Editing a nanobody against the UPF0125 protein KDG44_14005

Target, UPF0125 protein KDG44_14005 from Pseudomonadota (possibly one domain of it): MRIQVELAWSPRAGEVQLLTLTLPQGATIADAIAKAVARGVWDSPPELAPAVWGRARDASHPLRDGDRLELLRPLAADPMEARRRRHRGARQAKK

Starting binder, a 123-residue nanobody: QVQLVESGGGLVQAGGSLRLSCAASGFTSSIILGGWYRQAPGKEREFVAAIIMSGGTTYYADSVKGRFTISRDNAKNTVYLQMNSLKPEDTAVYYCAVLVYSPERPYWVSFYWGQGTQVTVSS

This is the structural model for those sequences.
Amino acid sequence: MRIQVELAWSPRAGEVQLLTLTLPQGATIADAIAKAVARGVWDSPPELAPAVWGRARDASHPLRDGDRLELLRPLAADPMEARRRRHRGARQAKK
Amino acid sequence: QVQLVESGGGLVQAGGSLRLSCAASGFTSSIILGGWYRQAPGKEREFVAAIIMSGGTTYYADSVKGRFTISRDNAKNTVYLQMNSLKPEDTAVYYCAVLVYSPERPYWVSFYWGQGTQVTVSS
Repeated sequence: MRIQVELAWSPRAGEVQLLTLTLPQGATIADAIAKAVARGVWDSPPELAPAVWGRARDASHPLRDGDRLELLRPLAADPMEARRRRHRGARQAKK
Repeated sequence: QVQLVESGGGLVQAGGSLRLSCAASGFTSSIILGGWYRQAPGKEREFVAAIIMSGGTTYYADSVKGRFTISRDNAKNTVYLQMNSLKPEDTAVYYCAVLVYSPERPYWVSFYWGQGTQVTVSS
């Protein structure tokens, strides 16, 4: 049995692309990410927040037929604030 | 600190085989997905193969299907790429990548990249 999941992802700020993924029944968000990576979707973004119907879910969350999966990176209203946050985060991650 | 150590690259004649390894350490959560990418001189980095660490499901670029096999050892946090029937077109720097949970944000995931290992296939 197969399921279809709509993937929305943002390759650039202000841009959303839609992709329909066909996955086996019981597939998780991790399976969807792997399929998206296989298509070259991930060559740019370093961090992503998976969500199903707008609710944050971890990568082991099971998907259902007709689910909308969002793989979006953080968007900031202020580019300088986003830059400051990434700088602080990178420094702390190196500790 | 997340560290990826790639090994197994080198020079091989066309038709030969190599096995790449990528050992991952320095993280607080399980690897979700491991993968290999490559970049040939003058070209963009391209996808080669990926594996879901928990279930072992694999994905391949069309150009390597039937010749390359990705596998993993969850106990060692290691991902492997067996490369058979190598062609000069496979010459590239091969980069390991892993997807792990971000340490600072719940549910967020991050990619980490290795430094790369050179694979050269002579005709």

The starting binder covered a largely nonpolar helical face of the target, from Ala30 to Ala38, while its CDR3 reached target loops around Glu47, Asp58 and Pro74. Numbering is sequential along each chain. All structures here, and all gains, losses and ties, were computed rather than measured.

Mutant 1. Glycine was put in place of Leu33 in CDR1, and glutamine in place of Glu104 in CDR3. The leucine had rested on target Ala34, while the glutamate had no lasting contact. Predicted binding was worse than that of the starting design. Neither new residue engaged the target, and binder Tyr101 lost its hydrogen bond to target Asp58. Glycine probably left the helix uncovered, though the edits were not tested separately.

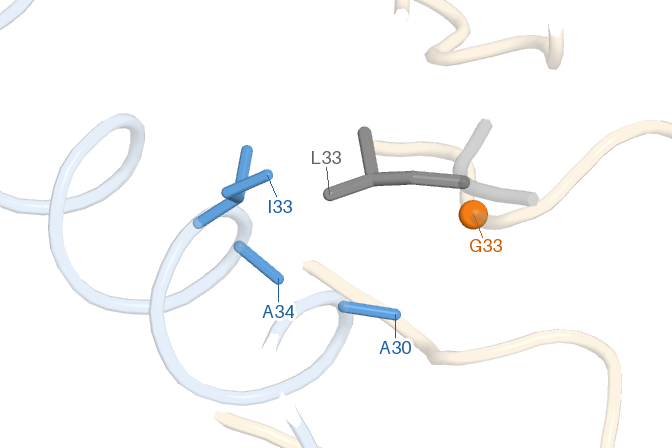
Glycine in place of binder Leu33 near target Ala30, Ile33 and Ala34, with the old side chain gray, the new residue orange and the target blue. In every panel, a dashed line is a polar contact in that particular model; the text follows the consensus of the predictions, so the two can differ.

Mutant 2. Arginine was tried in place of Val109 in CDR3. The valine had lain against target Leu48, and their backbones had been hydrogen-bonded. In terms of predicted binding, this was a step backward from the starting design. The complex could not be modelled with confidence, so the new contacts were unknown. A long, charged side chain plausibly did not suit this nonpolar spot.

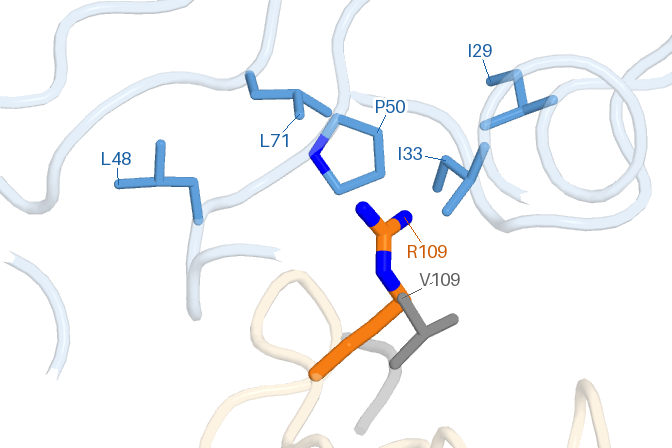
Arginine in place of binder Val109, with target Ile33, Leu48 and Pro50.

Mutant 3. Isoleucine went in place of Trp108 in CDR3, whose ring had spread over target Glu47, Leu48, Ala49, Arg73 and Pro74. The expected effect on affinity was strongly beneficial, and this became the best design so far. Isoleucine kept Glu47, Ala49 and Pro74, while binder Ser102 lost its hydrogen bond to Glu47 and binder Phe111 left target Trp42. Lost contacts do not explain a gain, but a compact side chain may have let the loop settle more comfortably.

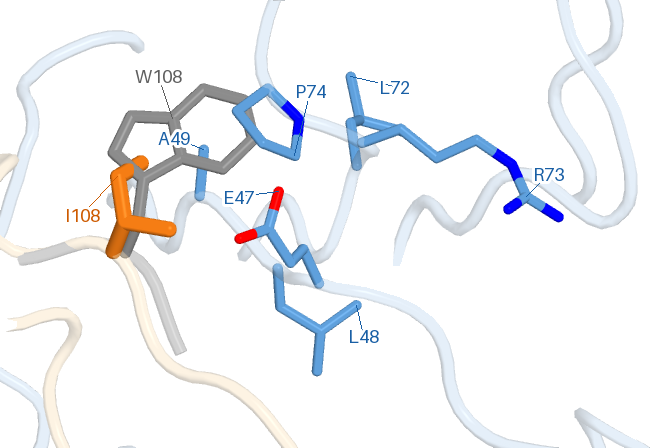
Isoleucine in place of binder Trp108, with target Glu47, Leu48, Ala49, Arg73 and Pro74.

Mutant 4. Phenylalanine was introduced in place of Ile52 in CDR2, with aspartate in place of Glu104. The isoleucine had touched target Ala30 and Asp31; the glutamate had held nothing steadily. Modelled binding was far worse than that of the best design so far. Phenylalanine met the same residues and aspartate stayed free, but binder Ile32 lost target Ala59. The ring may have crowded the helix, although the aspartate could have contributed.

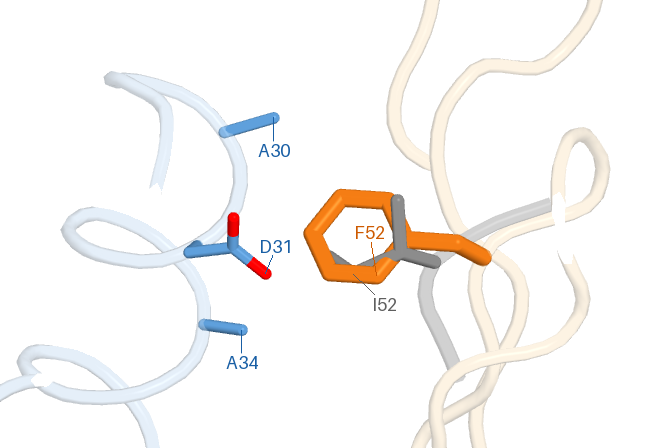
Phenylalanine in place of binder Ile52, with target Ala30, Asp31 and Ala34.

Mutant 5. Glutamine was put in place of Arg105 in CDR3, which in the best design so far formed a salt bridge with target Glu47. For predicted binding, this was neither a clear gain nor a loss, and arginine stayed. Glutamine found no lasting partner. The bridge apparently added little, as is common when water competes for the charges.

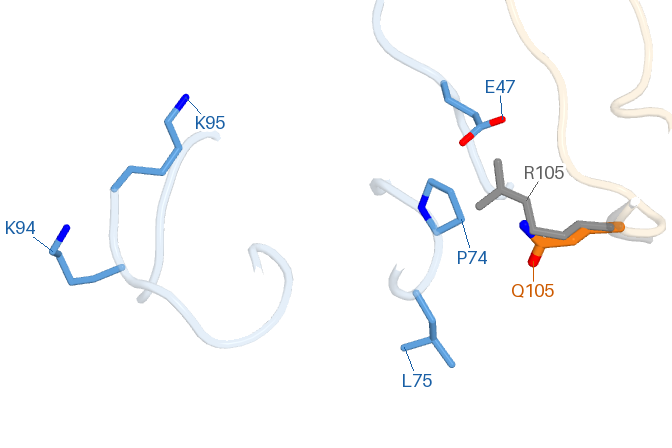
Glutamine in place of binder Arg105, with target Glu47, Pro74 and Leu75.

Mutant 6. Leucine was tried in place of Tyr101 in CDR3. The tyrosine had lain against target Asp58 and Ala59, hydrogen-bonding to Asp58 and to the Ala59 backbone. The expected effect on affinity was strongly detrimental. Leucine failed to hold the target, and binder Ile52 and Phe111 lost target Asp31 and Ile33, respectively. Shorter and wholly nonpolar, leucine presumably could neither reach this loop nor satisfy its polar groups.

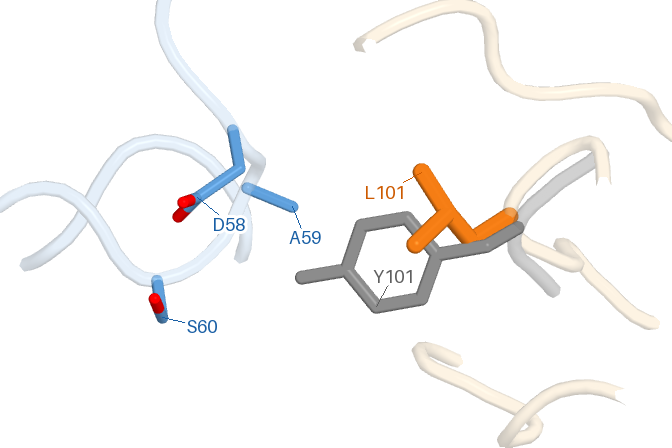
Leucine in place of binder Tyr101, with target Asp58, Ala59 and Ser60.

Mutant 7. Phenylalanine went in place of Tyr101, removing only the hydroxyl from the residue that had bonded to target Asp58 and Ala59. Predicted binding was far worse than that of the best design so far. The ring still touched Asp58 but made no hydrogen bonds. Binder Phe111 gained a backbone bond to target Pro46, while binder Ser110 lost its bond to target Glu47. A ring alone was apparently not enough, which pointed to the hydroxyl as an anchor.

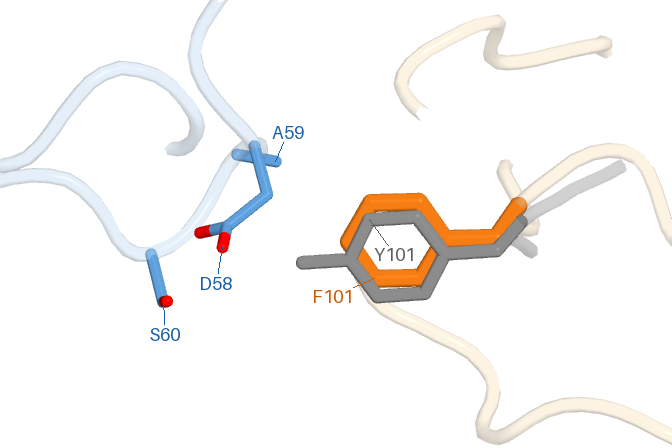
Phenylalanine in place of binder Tyr101, with target Asp58, Ala59 and Ser60.

Mutant 8. Valine was introduced in place of Leu99 in CDR3, which had leaned on target Ile33. In terms of modelled binding, this was a step backward from the best design so far. Valine only grazed Ile33, and binder Phe111 lost that residue too. Gains elsewhere, including a hydrogen bond from binder Tyr37 to the backbone of target Val37, did not compensate. Valine was probably too short.

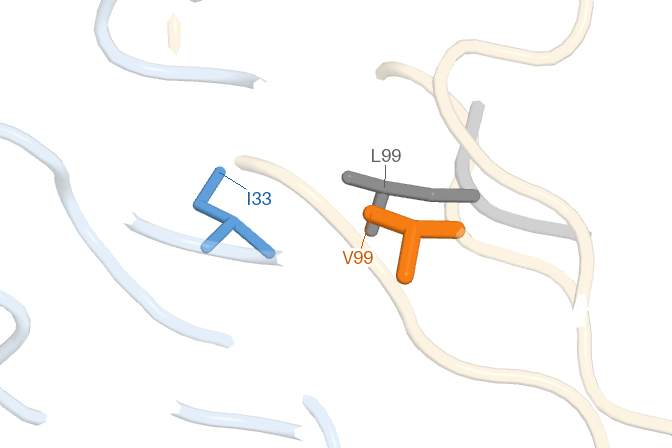
Valine in place of binder Leu99, with target Ile33.

Mutant 9. Tryptophan was put in place of Phe111 in CDR3, which had touched target Ile33, Val37 and Pro45. The expected effect on affinity was beneficial, and the edit joined Ile108 in the best design so far. Tryptophan covered Val37, Pro45 and Pro46 and hydrogen-bonded to the Pro46 backbone. Binder Tyr37 gained target Pro45 and binder Ser110 drew against target Glu47, though Ile108 left Glu47 and Tyr101 lost its bond to target Asp58. The broader ring likely suited the prolines, and it carries an NH donor that phenylalanine lacks.

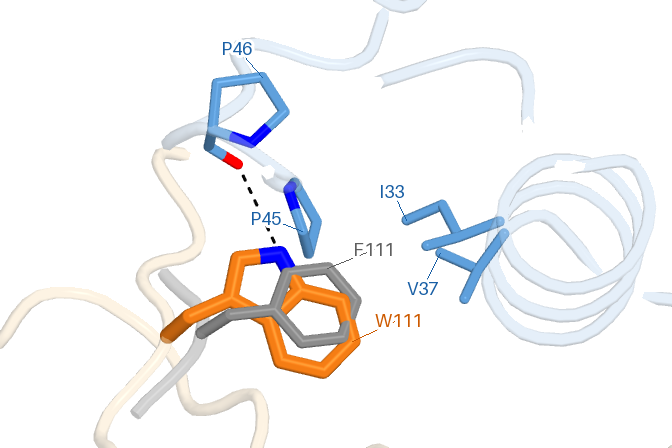
Tryptophan in place of binder Phe111, with target Ile33, Val37, Pro45 and Pro46.

Mutant 10. This mutant carried phenylalanine in place of Leu33 and asparagine in place of Ser110 in CDR3. The leucine had touched target Ile33 and Ala34, and the serine had hydrogen-bonded to target Glu47. Computed binding was far worse than that of the best design so far. Phenylalanine kept the helix contacts, asparagine touched Glu47 without bonding, and binder Tyr37 lost target Pro45. Extra bulk at the helix, the missing bond or both could have been responsible.

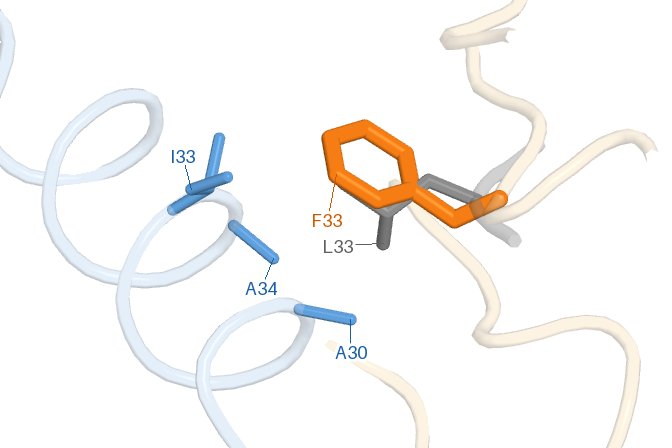
Phenylalanine in place of binder Leu33, with target Ala30, Ile33 and Ala34.

Mutant 11. Phenylalanine went in place of Leu99, and tryptophan in place of Tyr101. The leucine had met target Ile33; the tyrosine had covered target Asp58 and Ala59 and bonded to the Ala59 backbone. For predicted binding, this was a large step backward. Phenylalanine reached target Leu48 as well as Ile33, and tryptophan kept its neighbours but not the hydrogen bond. Binder Trp111 lost its hold on target Pro46. The larger rings may together have displaced CDR3.

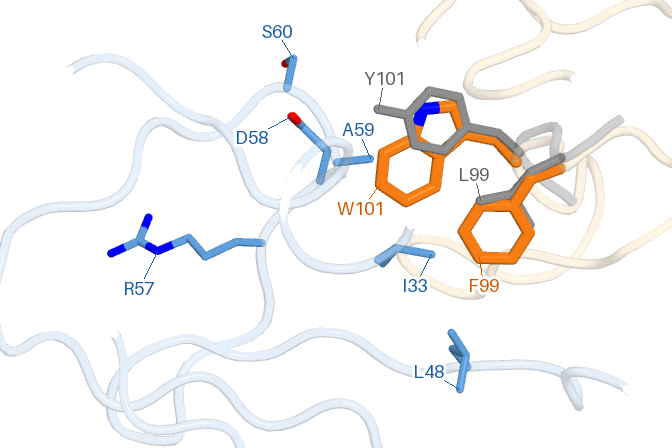
Phenylalanine in place of binder Leu99 and tryptophan in place of Tyr101, with target Ile33, Leu48, Asp58 and Ala59.

Mutant 12. Lysine was tried in place of Ile108, with isoleucine in place of Trp111. Ile108 had sat against target Ala49 and Pro74, while Trp111 had covered target Val37, Pro45 and Pro46 and bonded to the Pro46 backbone. The expected effect on affinity was strongly detrimental. No reliable binding geometry emerged. A charge at one nonpolar patch and a missing ring at another were both plausible causes.

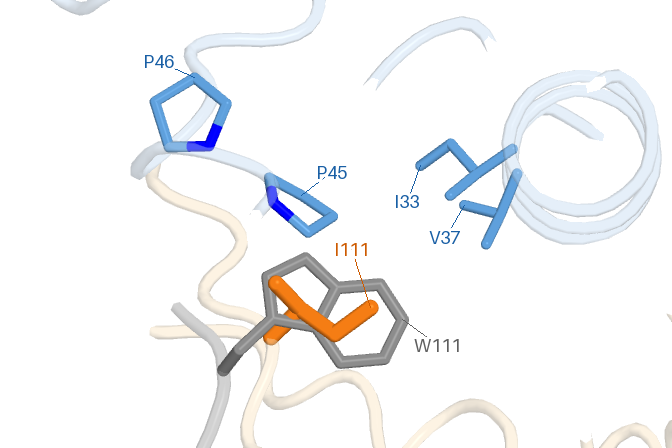
Isoleucine in place of binder Trp111, with target Val37, Pro45 and Pro46.

Mutant 13. Phenylalanine was put in place of both Ile52 and Ile108. The first had touched target Ala30 and Asp31, the second target Ala49 and Pro74. Predicted binding was far worse than that of the best design so far. The binder's placement was too uncertain to read contacts from. Crowding by rings would agree with mutants 3 and 4, but the loss could not be assigned to either edit.

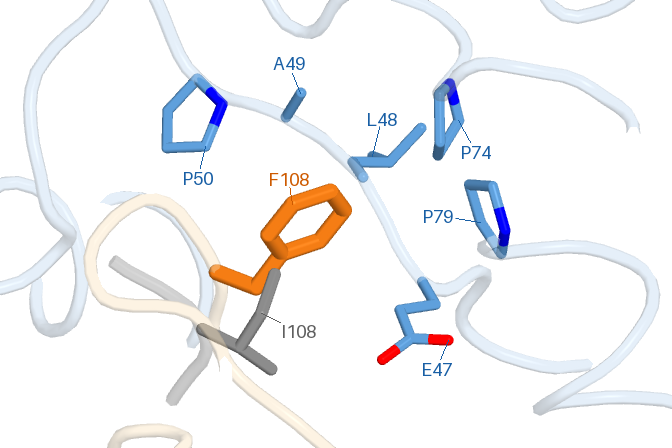
Phenylalanine in place of binder Ile108, with target Glu47, Ala49 and Pro74.

Mutant 14. Lysine went in place of Ile52, which had rested on target Ala30 and Asp31, and tryptophan in place of Tyr101, which had held target Asp58 and Ala59. In terms of modelled binding, this was a large step backward. Lysine formed a salt bridge with Asp31 and a hydrogen bond to target Thr28, but left Ala30. Tryptophan made no lasting contact, and binder Trp111 lay less closely against target Pro46. Losing the tyrosine might alone have accounted for the result, so the lysine's own effect remained unknown.

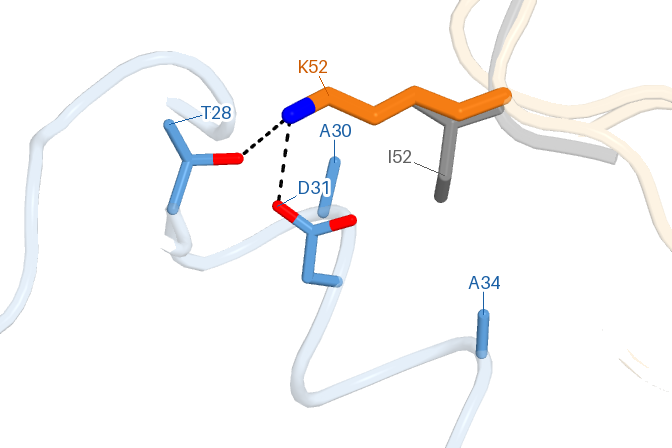
Lysine in place of binder Ile52, with target Thr28, Ala30 and Asp31.

Mutant 15. Threonine was introduced in place of Ser110, which had touched and hydrogen-bonded to target Glu47. Essentially no effect on affinity was expected, and serine stayed. Threonine preserved both interactions, while binder Ile108 regained Glu47 and binder Trp111 eased away from target Pro46. The shared hydroxyl seemed to do the work, and the added methyl was tolerated.

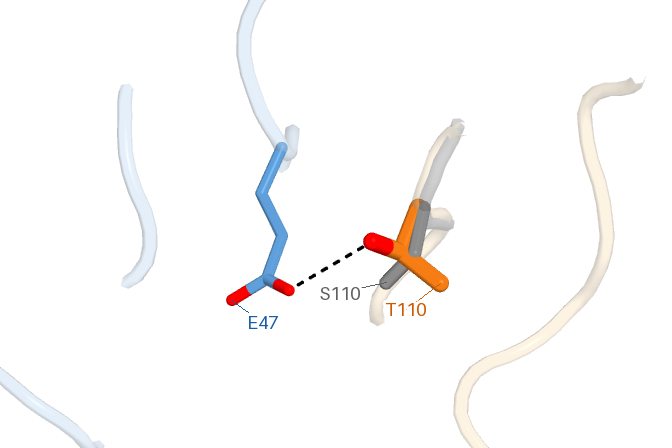
Threonine in place of binder Ser110, with target Glu47.

Mutant 16. Isoleucine was tried in place of Leu99, the partner of target Ile33. Computed binding was far worse than that of the best design so far. Isoleucine scarcely reached Ile33, binder Val109 lost target Pro50, and binder Trp111 lost its bond to the target Pro46 backbone. Since leucine and isoleucine are isomers, shape was the likely issue: like valine, isoleucine branches next to the backbone, whereas leucine carries its bulk farther out.

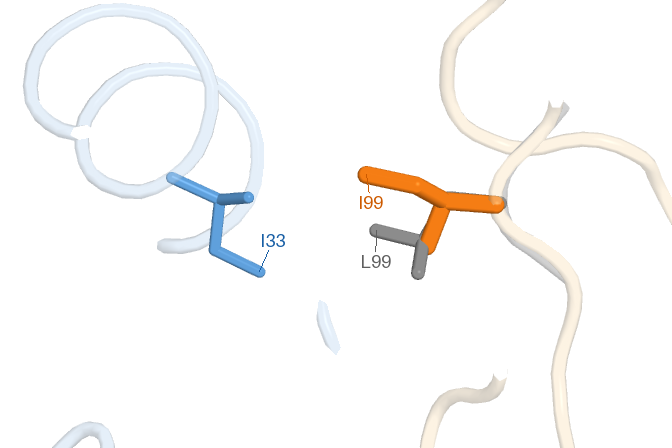
Isoleucine in place of binder Leu99, with target Ile33.

Mutant 17. This mutant carried isoleucine in place of Leu33 and valine in place of Ile52. The leucine had touched target Ile33 and Ala34, and Ile52 had touched target Ala30 and Asp31. For predicted binding, this was an improvement over the best design so far, and both edits were kept. The new isoleucine retained the leucine's partners, while valine touched only Ala30. Binder Tyr59 gained target Ala38 but lost a hydrogen bond to Asp31, and binder Ile108 regained target Glu47. Compact side chains may have fitted the helix better, though neither edit could be credited alone.

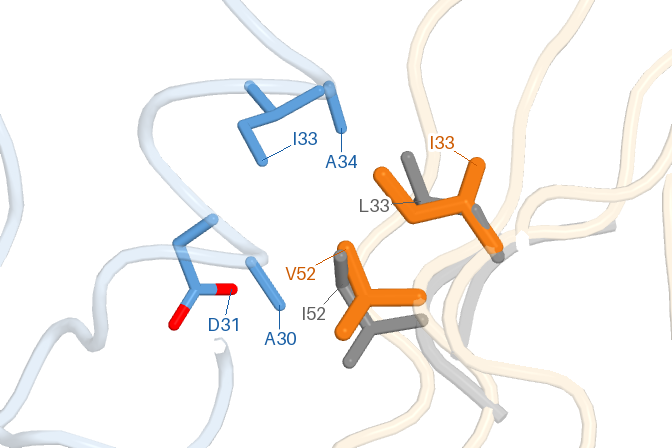
Isoleucine in place of binder Leu33 and valine in place of Ile52, with target Ala30, Asp31, Ile33 and Ala34.

Mutant 17 was the best design overall, differing from the start by binder Ile33, Val52, Ile108 and Trp111. Its interface was modelled with confidence, and it was predicted to bind far better than the starting design.

Final binder: QVQLVESGGGLVQAGGSLRLSCAASGFTSSIIIGGWYRQAPGKEREFVAAIVMSGGTTYYADSVKGRFTISRDNAKNTVYLQMNSLKPEDTAVYYCAVLVYSPERPYIVSWYWGQGTQVTVSS

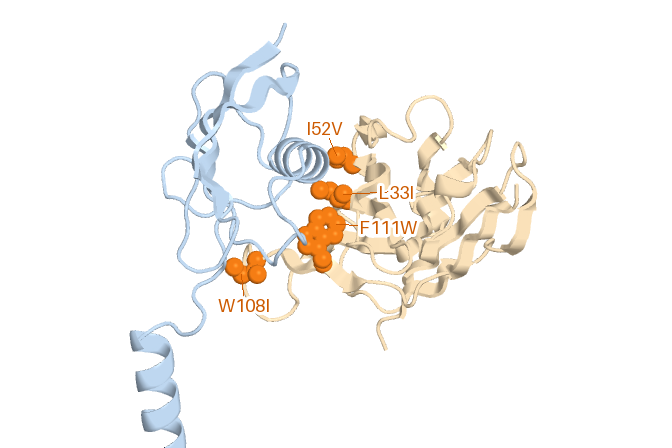
The final complex, with the target pale blue, the binder pale orange and the side chains that differ from the start as orange spheres.

Along the target's helix, the predictions favored modest nonpolar side chains: isoleucine at binder position 33 together with valine at 52, and leucine at 99 reaching target Ile33. Binder Phe47 and Tyr59 also covered this helix but were never varied.

At the target's loops, they favored tyrosine at binder position 101, with its hydroxyl available to the Ala59 backbone, and tryptophan at 111 over Val37, Pro45 and Pro46. They preferred isoleucine to tryptophan at 108, beside Ala49 and Pro74, and valine to arginine at 109, against Leu48. Serine or threonine served equally at 110 as a partner for target Glu47, while the salt bridge from binder Arg105 appeared dispensable.

The predictions argued against replacing binder Tyr101, branching next to the backbone at 99 and placing arginine at 109. Glycine at 33, lysine at 52 or 108, and phenylalanine at 33, 52, 99 or 108 also appeared only in poorer mutants, though always alongside another edit. Overall, close fit and well-placed hydrogen bonds seemed to count for more than added bulk or charge.